User: What surface of the target does this antibody Fv cover?

Target: MAVRVIRKAYFNSAHRLYKKGWSDERNLDVFGKCSYPNFHGHNYTLELSVTGEVDLETGYVIDLKKLEMLIQSCVIEKLDHKNLNLDVPELSGKVPTVENVSIMIYEQIKPHFKDKNIQVTLHETNKNTAIYPAVL

Starting design: VH: QVQLVQSGAEVVKPGASVKVSCKASGYTFQLYTIHWVRQAPGQGLEWIGSIDILMDDINYAQKFQGRATLTVDTSISTAYMELSRLRSDDTAVYYCTRGPPAYIETLEVWGKGTTVTVSS VL: DIVMTQTPLSLSVTPGQPASISCKSSQSLLSPFGNNDLSWYLQKPGQSPQSLIYKASFRFSGVPDRFSGSGSGTDFTLKISRVEAEDVGVYYCGQSYELPLTFGSGTKVEIK

The predicted pose of the binder on its target:
């Protein structure tokens, strides 16, 4: 019987949404104020979900302490209090939209989960959220 | 400051086993995958297996399945690779190596190697 | 298993001149995020391997910018813009797209 468990984490990061090879006018047209050169920040909320079989002896899908430690090392230490354009090599060459950050987080974590399905839900604001993969 | 310090050279007879140690320092040991790679004299690199310490997920190359055993002792930040039923073609330098946190299958930091010589 | 094919097997280079090493994989190494799971290593004489490039084109910390990686899918290249004496050794490519990890046979680079 499969169960989905979710662990929340929080981090603060600065970013700028722009493409280096585009004109300022094109960047402003596509990204609006998010392209302003002075960067801006968000308080992100991460929800990492793991879906798997409940272990008959322990009653767990996964040890939530292990999940918390994994999120700390793979996500929080890399992103918290960081500039996503300047300080995060894993995002190099990508516009650090909530979509691309959610995919980056998934790629950091997925290799640890060979037999379980994971999904990243990343809230950039109370209104702006990305989910990756989109379908389980 | 990240270091992987391996045990010393071993000379062993065919049919015996060897256990190579890899002591980690300068980072939080259980949060990283340790890989083992060997290199026979004059030859290239051959992956043996890996252990995701936090998730207790161990993988072996098919060639080593049933002969290699990867273990850890987290209390002393040490990984071990044991290879049994040794043959002369197991003579090689054995490396432990660690990836960056996010790319557990990528190799970044290498131990200096442990020479294992299988000699009758 | 993914087979990694390196060419050339050896390369003799005049100091200060560029060098180029090719690596081809038996299947695509392109991940869903658009990164290629291909690394480059240098093994200097008498030393353990050292990691140079990951994800086809990203240098590890401390690797000089004269080393650059490129390519995608199945075809990859390591370039050294100006070969120095300390660059002598055997260069390996390796894939991390799937287990088992597999490596090319190596390219020996020498100074003439």
């Amino acid at each position: 019987m499969a169960v989905r468990v979710i662990r929340k984490a929080y981090f603060n990061s600065a970013h700028r949404l722009y493409k280096k090879g585009w004109s300022d006018e094109r960047n402003l047209d596509v990204f609006g104020k998010c392209s302003y050169p002075n960067f801006h920040g968000h308080n992100y909320t991460l929800e990492l979900s793991v879906t798997g079989e409940v272990d008959l002896e322990t009653g767990y899908v996964i040890d939530l302490k292990k999940l918390e430690m994994l999120i700390q090392s793979c996500v929080i230490e890399k992103l918290d209090h960081k500039n996503l354009n300047l300080d995060v090599p894993e995002l190099s060459g990508k516009v650090p939209t909530v979509e691309n950050v959610s995919i980056m987080i998934y790629e950091q974590i997925k290799p640890h989960f060979k037999d379980k399905n994971i999904q990243v839900t990343l809230h950039e604001t109370n209104k702006n959220t990305a989910i990756y993969p989109a379908v389980l | 400051q990240v270091q992987l310090v391996q045990s010393g050279a071993e000379v062993v007879k065919p049919g015996a086993s060897v256990k190579v140690s890899c002591k980690a320092s300068g980072y939080t040991f259980q949060l990283y995958t340790i890989h083992w790679v060997r290199q026979a004299p004059g030859q290239g690199l051959e992956w043996i297996g890996s252990i995701d310490i936090l998730m207790d997920d161990i993988n072996y190359a098919q060639k080593f399945q049933g002969r290699a055993t990867l273990t850890v002792d987290t209390s002393i930040s040490t990984a071990y690779m044991e290879l049994s039923r040794l043959r002369s073609d197991d003579t090689a330098v054995y490396y432990c190596t660690r990836g960056p946190p996010a790319y557990i299958e990528t190799l970044e930091v290498w131990g200096k190697g442990t020479t294992v010589t299988v000699s009758s | 298993d993914i087979v990694m094919t390196q060419t050339p097997l050896s390369l003799s280079v005049t100091p200060g001149q560029p060098a180029s090493i090719s690596c081809k994989s038996s299947q695509s190494l392109l991940s869903p995020f658009g990164n290629n799971d291909l690394s480059w290593y240098l093994q200097k004489p008498g030393q353990s391997p050292q990691s140079l490039i990951y994800k086809a084109s990203f240098r590890f910390s401390g690797v000089p910018d004269r080393f650059s990686g490129s390519g995608s899918g199945t075809d990859f290249t390591l370039k050294i813009s100006r070969v120095e004496a300390e660059d002598v050794g055997v260069y390996y490519c390796g894939q991390s797209y799937e287990l088992p990890l597999t490596f090319g046979s190596g390219t020996k680079v020498e100074i003439k």

Reply: It covers a mostly helical face of 6-carboxy-5,6,7,8-tetrahydropterin synthase from Bacteroidota. The heavy chain lies over target Lys66, Met69 and Leu70 and the stretch from Pro111 to Lys114, while light CDR-L1 reaches target Lys94, Ile103, Met104 and Glu107. Numbering is sequential along each chain. All structures and binding effects here are computed, not measured.

User: Is heavy L54F worth synthesizing for tighter binding?

Reply: No, it is predicted to bind far worse. In CDR-H2, heavy Leu54 rests against target Lys66, Met69 and Leu70, with a backbone hydrogen bond to Lys66. The variant cannot be placed reliably; a rigid ring may be too bulky for this helix surface.

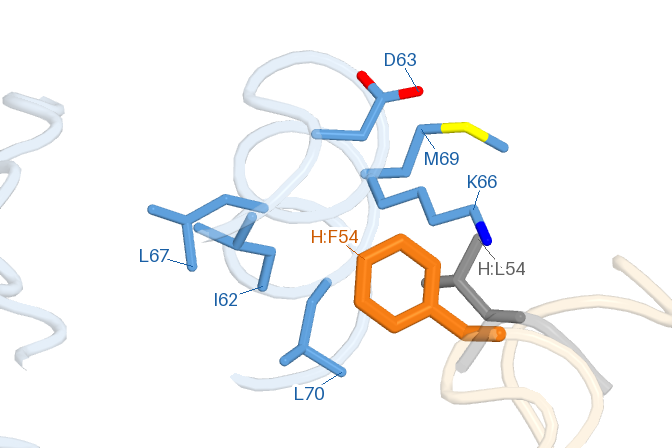
Heavy L54F, overlaid on the parent's pose near target Lys66, Met69 and Leu70, with the old side chain gray, the new one orange and target residues blue. Dashes in these pictures mark polar contacts in a single prediction; the text follows the consensus of the predictions, so the two can differ.

User: Does heavy M55F make the binder less effective?

Reply: Yes, it is predicted to be less effective. Heavy Met55 nestles against target His112 and Phe113, whereas the phenylalanine design has no dependable pose. This spot may suit an aliphatic chain better than a ring.

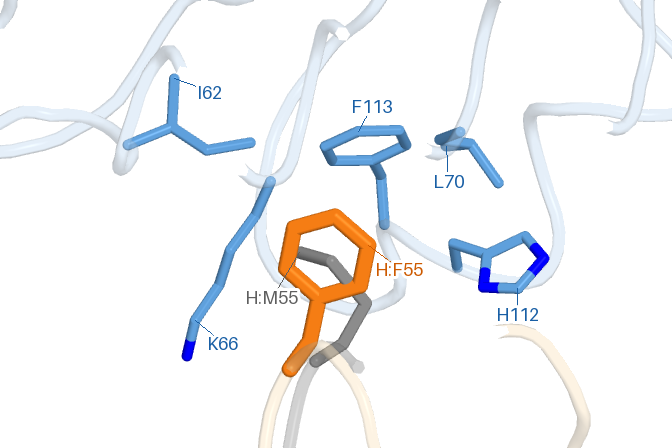
Heavy M55F near target Leu70, His112 and Phe113.

User: What is the expected effect of light P32A + F33Y + F58R?

Reply: It is expected to diminish binding greatly. In the parent, light Pro32 grazes target Glu107 and Tyr132, light Phe33 covers Lys94, Ile103, Met104 and Glu107, and light Phe58 meets Ser92. The variant's placement is uncertain, and no single substitution can be blamed.

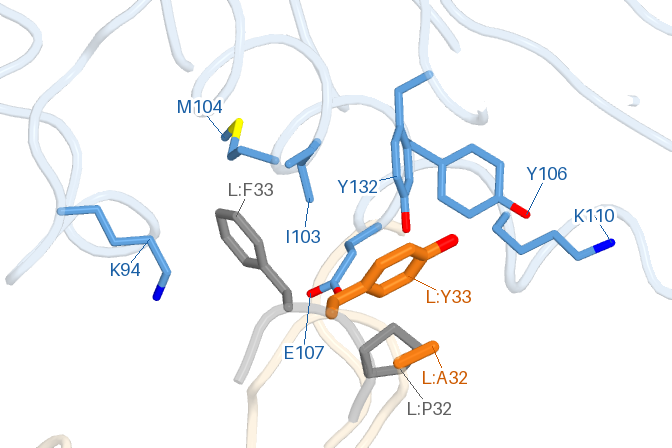
Light F33Y and P32A, overlaid on the parent's pose near target Ile103, Glu107 and Tyr132.

User: How does heavy D52S + heavy L54M + light F58Y compare with the parent?

Reply: Predicted binding is severely impaired. The substitutions alter heavy Asp52, which hydrogen-bonds to target His112, along with the leucine on the Lys66 helix and the ring beside target Ser92. Serine may be too short to reach His112, but no reliable pose emerges to test that.

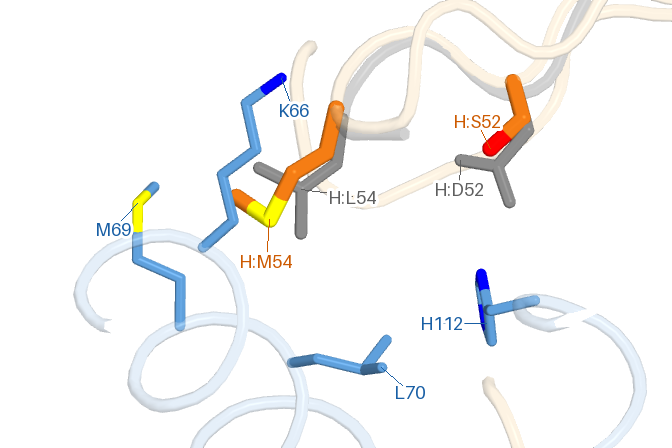
Heavy L54M and D52S, overlaid on the parent's pose near target Lys66, Met69, Leu70 and His112.

User: Does light F33I weaken binding?

Reply: No, it is predicted to strengthen it, and this design becomes the parent. Light Ile33 keeps the ring's contacts with target Ile103 and Glu107, trades Lys94 and Met104 for Asn100, and adds a backbone hydrogen bond to Glu107. Light Ser31 and Pro32 also engage Glu107, and light Asn35 bonds to the backbone of target Glu90, though heavy Ile104 loses target Pro111. The smaller side chain probably lets CDR-L1 settle closer.

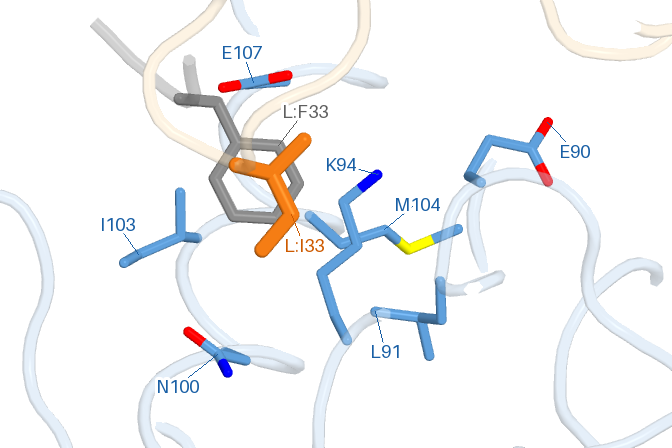
Light F33I among target Lys94, Asn100, Ile103, Met104 and Glu107.

User: Does heavy D52W + heavy Y103F + light P32I bind more tightly than the parent?

Reply: No, far less tightly in the prediction. Heavy Asp52 bonds to target His112, heavy Tyr103 skims Gln108, and light Pro32 leans on Glu107. The variant has no trustworthy pose. Tryptophan could crowd His112, but the three effects cannot be separated.

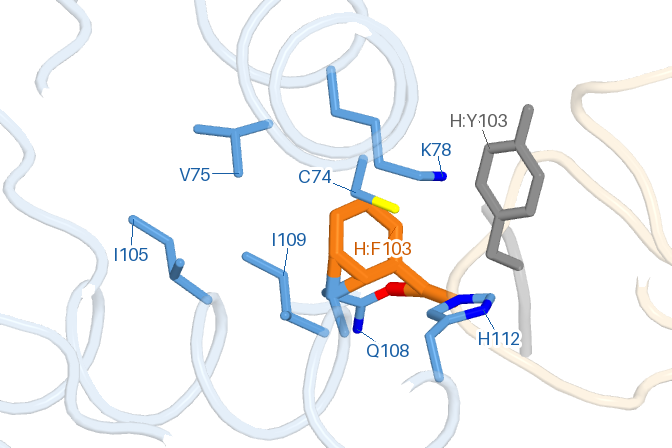
Heavy Y103F near target Cys74, Lys78, Gln108 and His112.

User: Is light Y54V worth making?

Reply: Probably not; predicted binding is about unchanged. This framework tyrosine only brushes target Pro89, and valine makes no lasting contact, so the ring seems to contribute little. Heavy Tyr103 picks up target Pro111 without evident benefit.

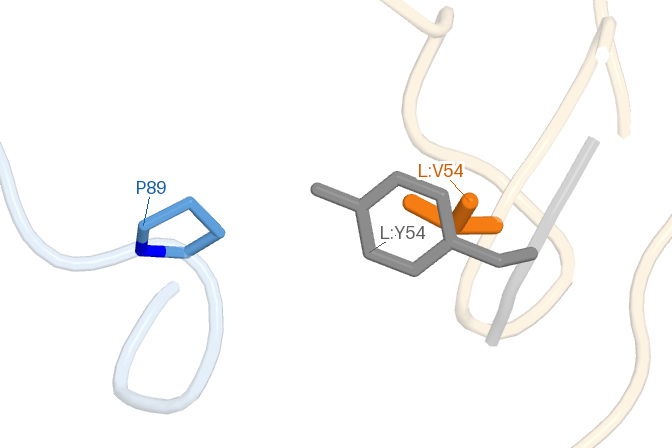
Light Y54V near target Pro89.

User: Does heavy L31F + heavy I58E + light G34F make the binder less effective?

Reply: Yes, much less effective, by prediction. Heavy Leu31 sits on target Met69, while heavy Ile58 and light Gly34 lightly touch target Lys114 and Lys94, respectively. Two added rings and a new charge leave no convincing pose, so the cause is unresolved.

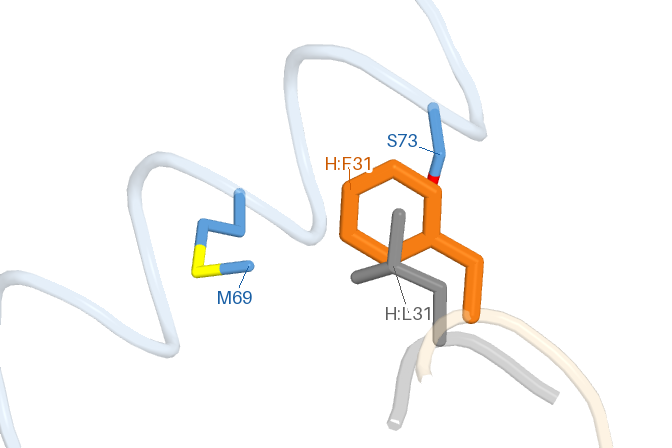
Heavy L31F near target Met69 and Ser73.

User: What should I expect from heavy Y103I?

Reply: It is expected to have little effect. In CDR-H3, tyrosine skims target Gln108, and isoleucine skims Glu90 and Gln108. Heavy Ala102 and Ile104 gain contacts with target Cys74 and Pro111, but the parent stays. The ring appears dispensable in this setting.

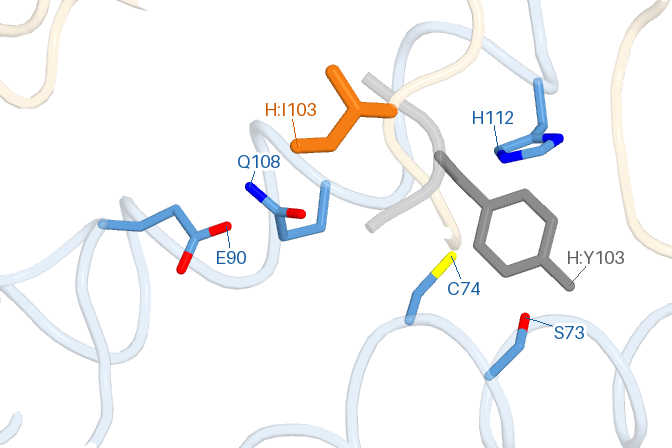
Heavy Y103I near target Cys74, Glu90 and Gln108.

User: How does heavy D57N fare against the parent?

Reply: Predicted binding improves, making this the new parent. Heavy Asp57 forms a salt bridge with target Lys114; asparagine instead hydrogen-bonds to the backbone of His112. Heavy Pro101 gains a backbone hydrogen bond to His112, and heavy Ile104 regains target Pro111. An amide can donate a hydrogen bond where a carboxylate cannot, which may be worth more than a charge pair with a flexible lysine.

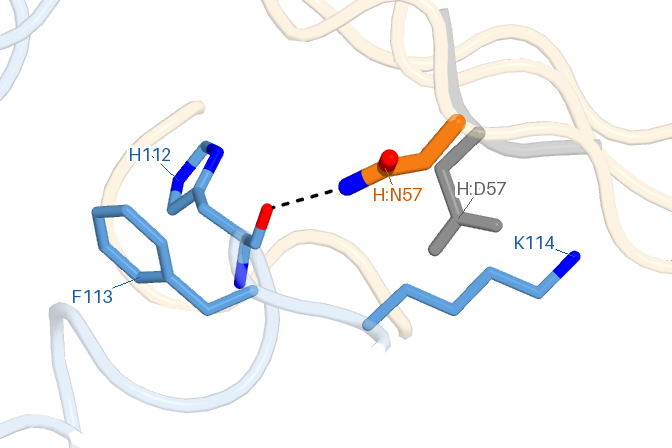
Heavy D57N beside target His112, Phe113 and Lys114.

User: Does heavy E105Y + heavy T106V + light P32A weaken binding?

Reply: No, it is predicted to strengthen it greatly, and all three are carried forward. Heavy Tyr105 lies against target Pro111, which the glutamate only grazed; aromatic rings often stack well on proline. Heavy 106 has no lasting target contact either way. Light Ala32 replaces proline's packing against target Glu107 with a backbone hydrogen bond, plausibly because alanine has the amide hydrogen that proline lacks. Light Gly34 also bonds to target Lys94, and light Phe58 reaches Pro89. Credit belongs to the set, especially as P32A also appears in an earlier, much poorer design.

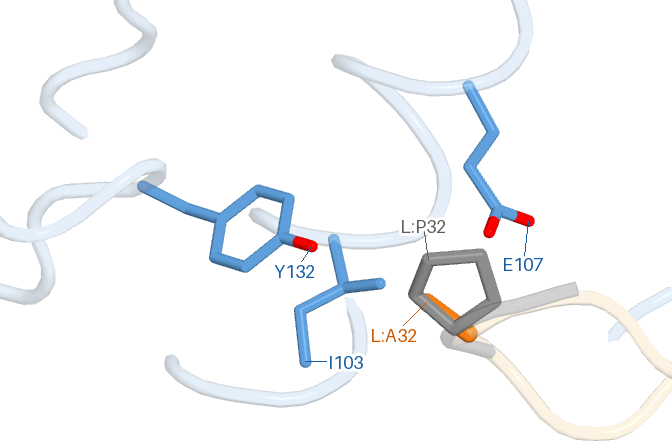
Light P32A near target Ile103, Glu107 and Tyr132.

User: Does heavy D52Q + L54I + Y103F bind more tightly than the parent?

Reply: No, about as tightly in the model, so the parent stays. Heavy Gln52 keeps the hydrogen bond to target His112 and adds packing there, while heavy Ile54 reproduces leucine's contacts. Heavy Tyr103 now lies against target Lys78 and Glu90; phenylalanine retains both and adds Gln108, but loses the hydrogen bond to Glu90. Heavy Met55 gains target Leu70, and light Gly34 loses its bond to Lys94. Gains and losses may cancel.

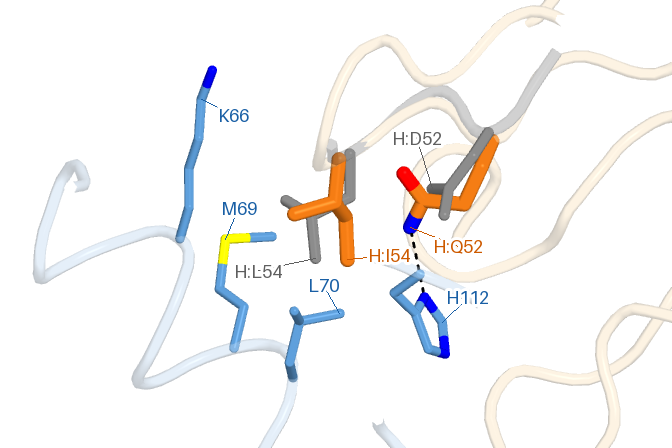
Heavy L54I and D52Q near target Lys66, Met69, Leu70 and His112.

User: Is heavy L107P worth synthesizing?

Reply: Probably not; binding looks unchanged in the prediction. Neither leucine nor proline holds a contact with the target at this CDR-H3 position, which may explain the tolerance.

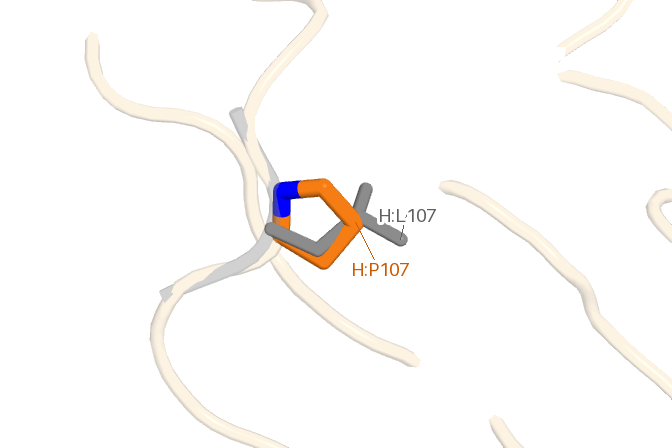
Heavy L107P, with no target residue close enough to draw.

User: Does heavy N57S + heavy P101R + light N35S make the binder less effective?

Reply: Yes, it is predicted to be less effective. Heavy Ser57 loses asparagine's bond to the target His112 backbone. Heavy Arg101 gains a salt bridge with target Glu77 but gives up proline's contact with Ser73 and backbone bond to His112. Light Ser35 loses the bonds to target Glu90 and Lys94. Nearby contacts shift both ways, and the new charge pair apparently cannot repay the combined losses.

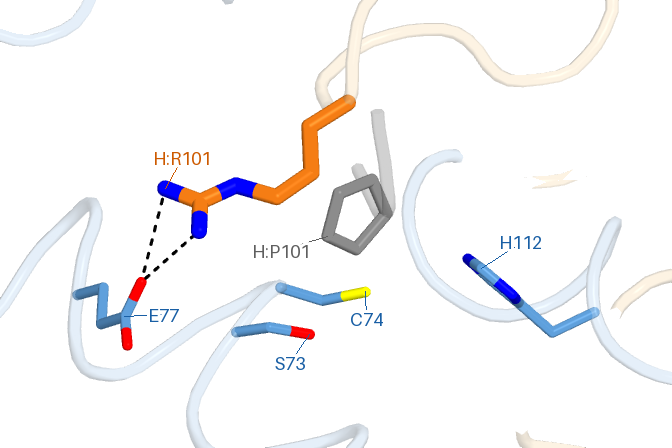
Heavy P101R near target Ser73, Glu77 and His112.

User: What is the expected effect of heavy M55L?

Reply: Essentially none is expected, so the parent stays. Leucine touches target His112 and Phe113 as methionine does, and heavy Asp52 adds packing against His112. Together with the phenylalanine result, this suggests a preference for a medium-sized aliphatic chain.

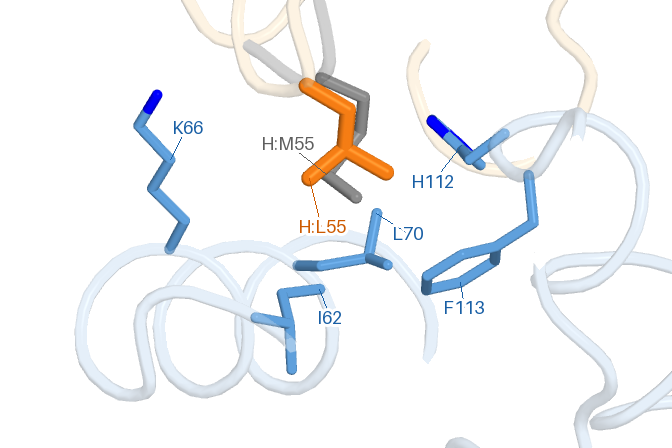
Heavy M55L near target Leu70, His112 and Phe113.

User: Which design is best overall?

Reply: The one carrying heavy D57N + E105Y + T106V and light P32A + F33I. It is predicted to bind far better than the start, with a confidently modelled interface.

Final design: VH: QVQLVQSGAEVVKPGASVKVSCKASGYTFQLYTIHWVRQAPGQGLEWIGSIDILMDNINYAQKFQGRATLTVDTSISTAYMELSRLRSDDTAVYYCTRGPPAYIYVLEVWGKGTTVTVSS VL: DIVMTQTPLSLSVTPGQPASISCKSSQSLLSAIGNNDLSWYLQKPGQSPQSLIYKASFRFSGVPDRFSGSGSGTDFTLKISRVEAEDVGVYYCGQSYELPLTFGSGTKVEIK

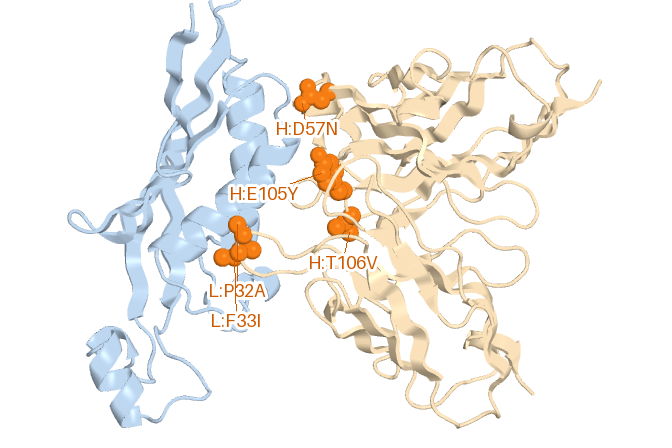
The final complex, with the target pale blue, the binder pale orange and side chains that differ from the start as orange spheres.

User: What does this target want from a binder?

Reply: The predictions favor aliphatic packing supported by hydrogen bonds, many involving backbone atoms. Heavy 54 suits leucine, and probably isoleucine, against target Lys66, Met69 and Leu70. Heavy 55 suits methionine or leucine against His112 and Phe113. Target His112 is a hub, bonding to heavy Asn57, the backbone of heavy Pro101, and aspartate or glutamine at heavy 52.

On the light chain, the predictions favor isoleucine at 33 near target Ile103, with Ser31 and the CDR-L1 backbone bonding to target Glu107, and Asn35 bonding to Glu90 and Lys94. Light Ala32 and heavy Tyr105, the latter on target Pro111, are supported only as a set with heavy Val106. Heavy 103, heavy 107 and light 54 appear more forgiving.

The models argue against phenylalanine at heavy 54 or 55, and against giving up the hydrogen bonds around target His112 for a salt bridge.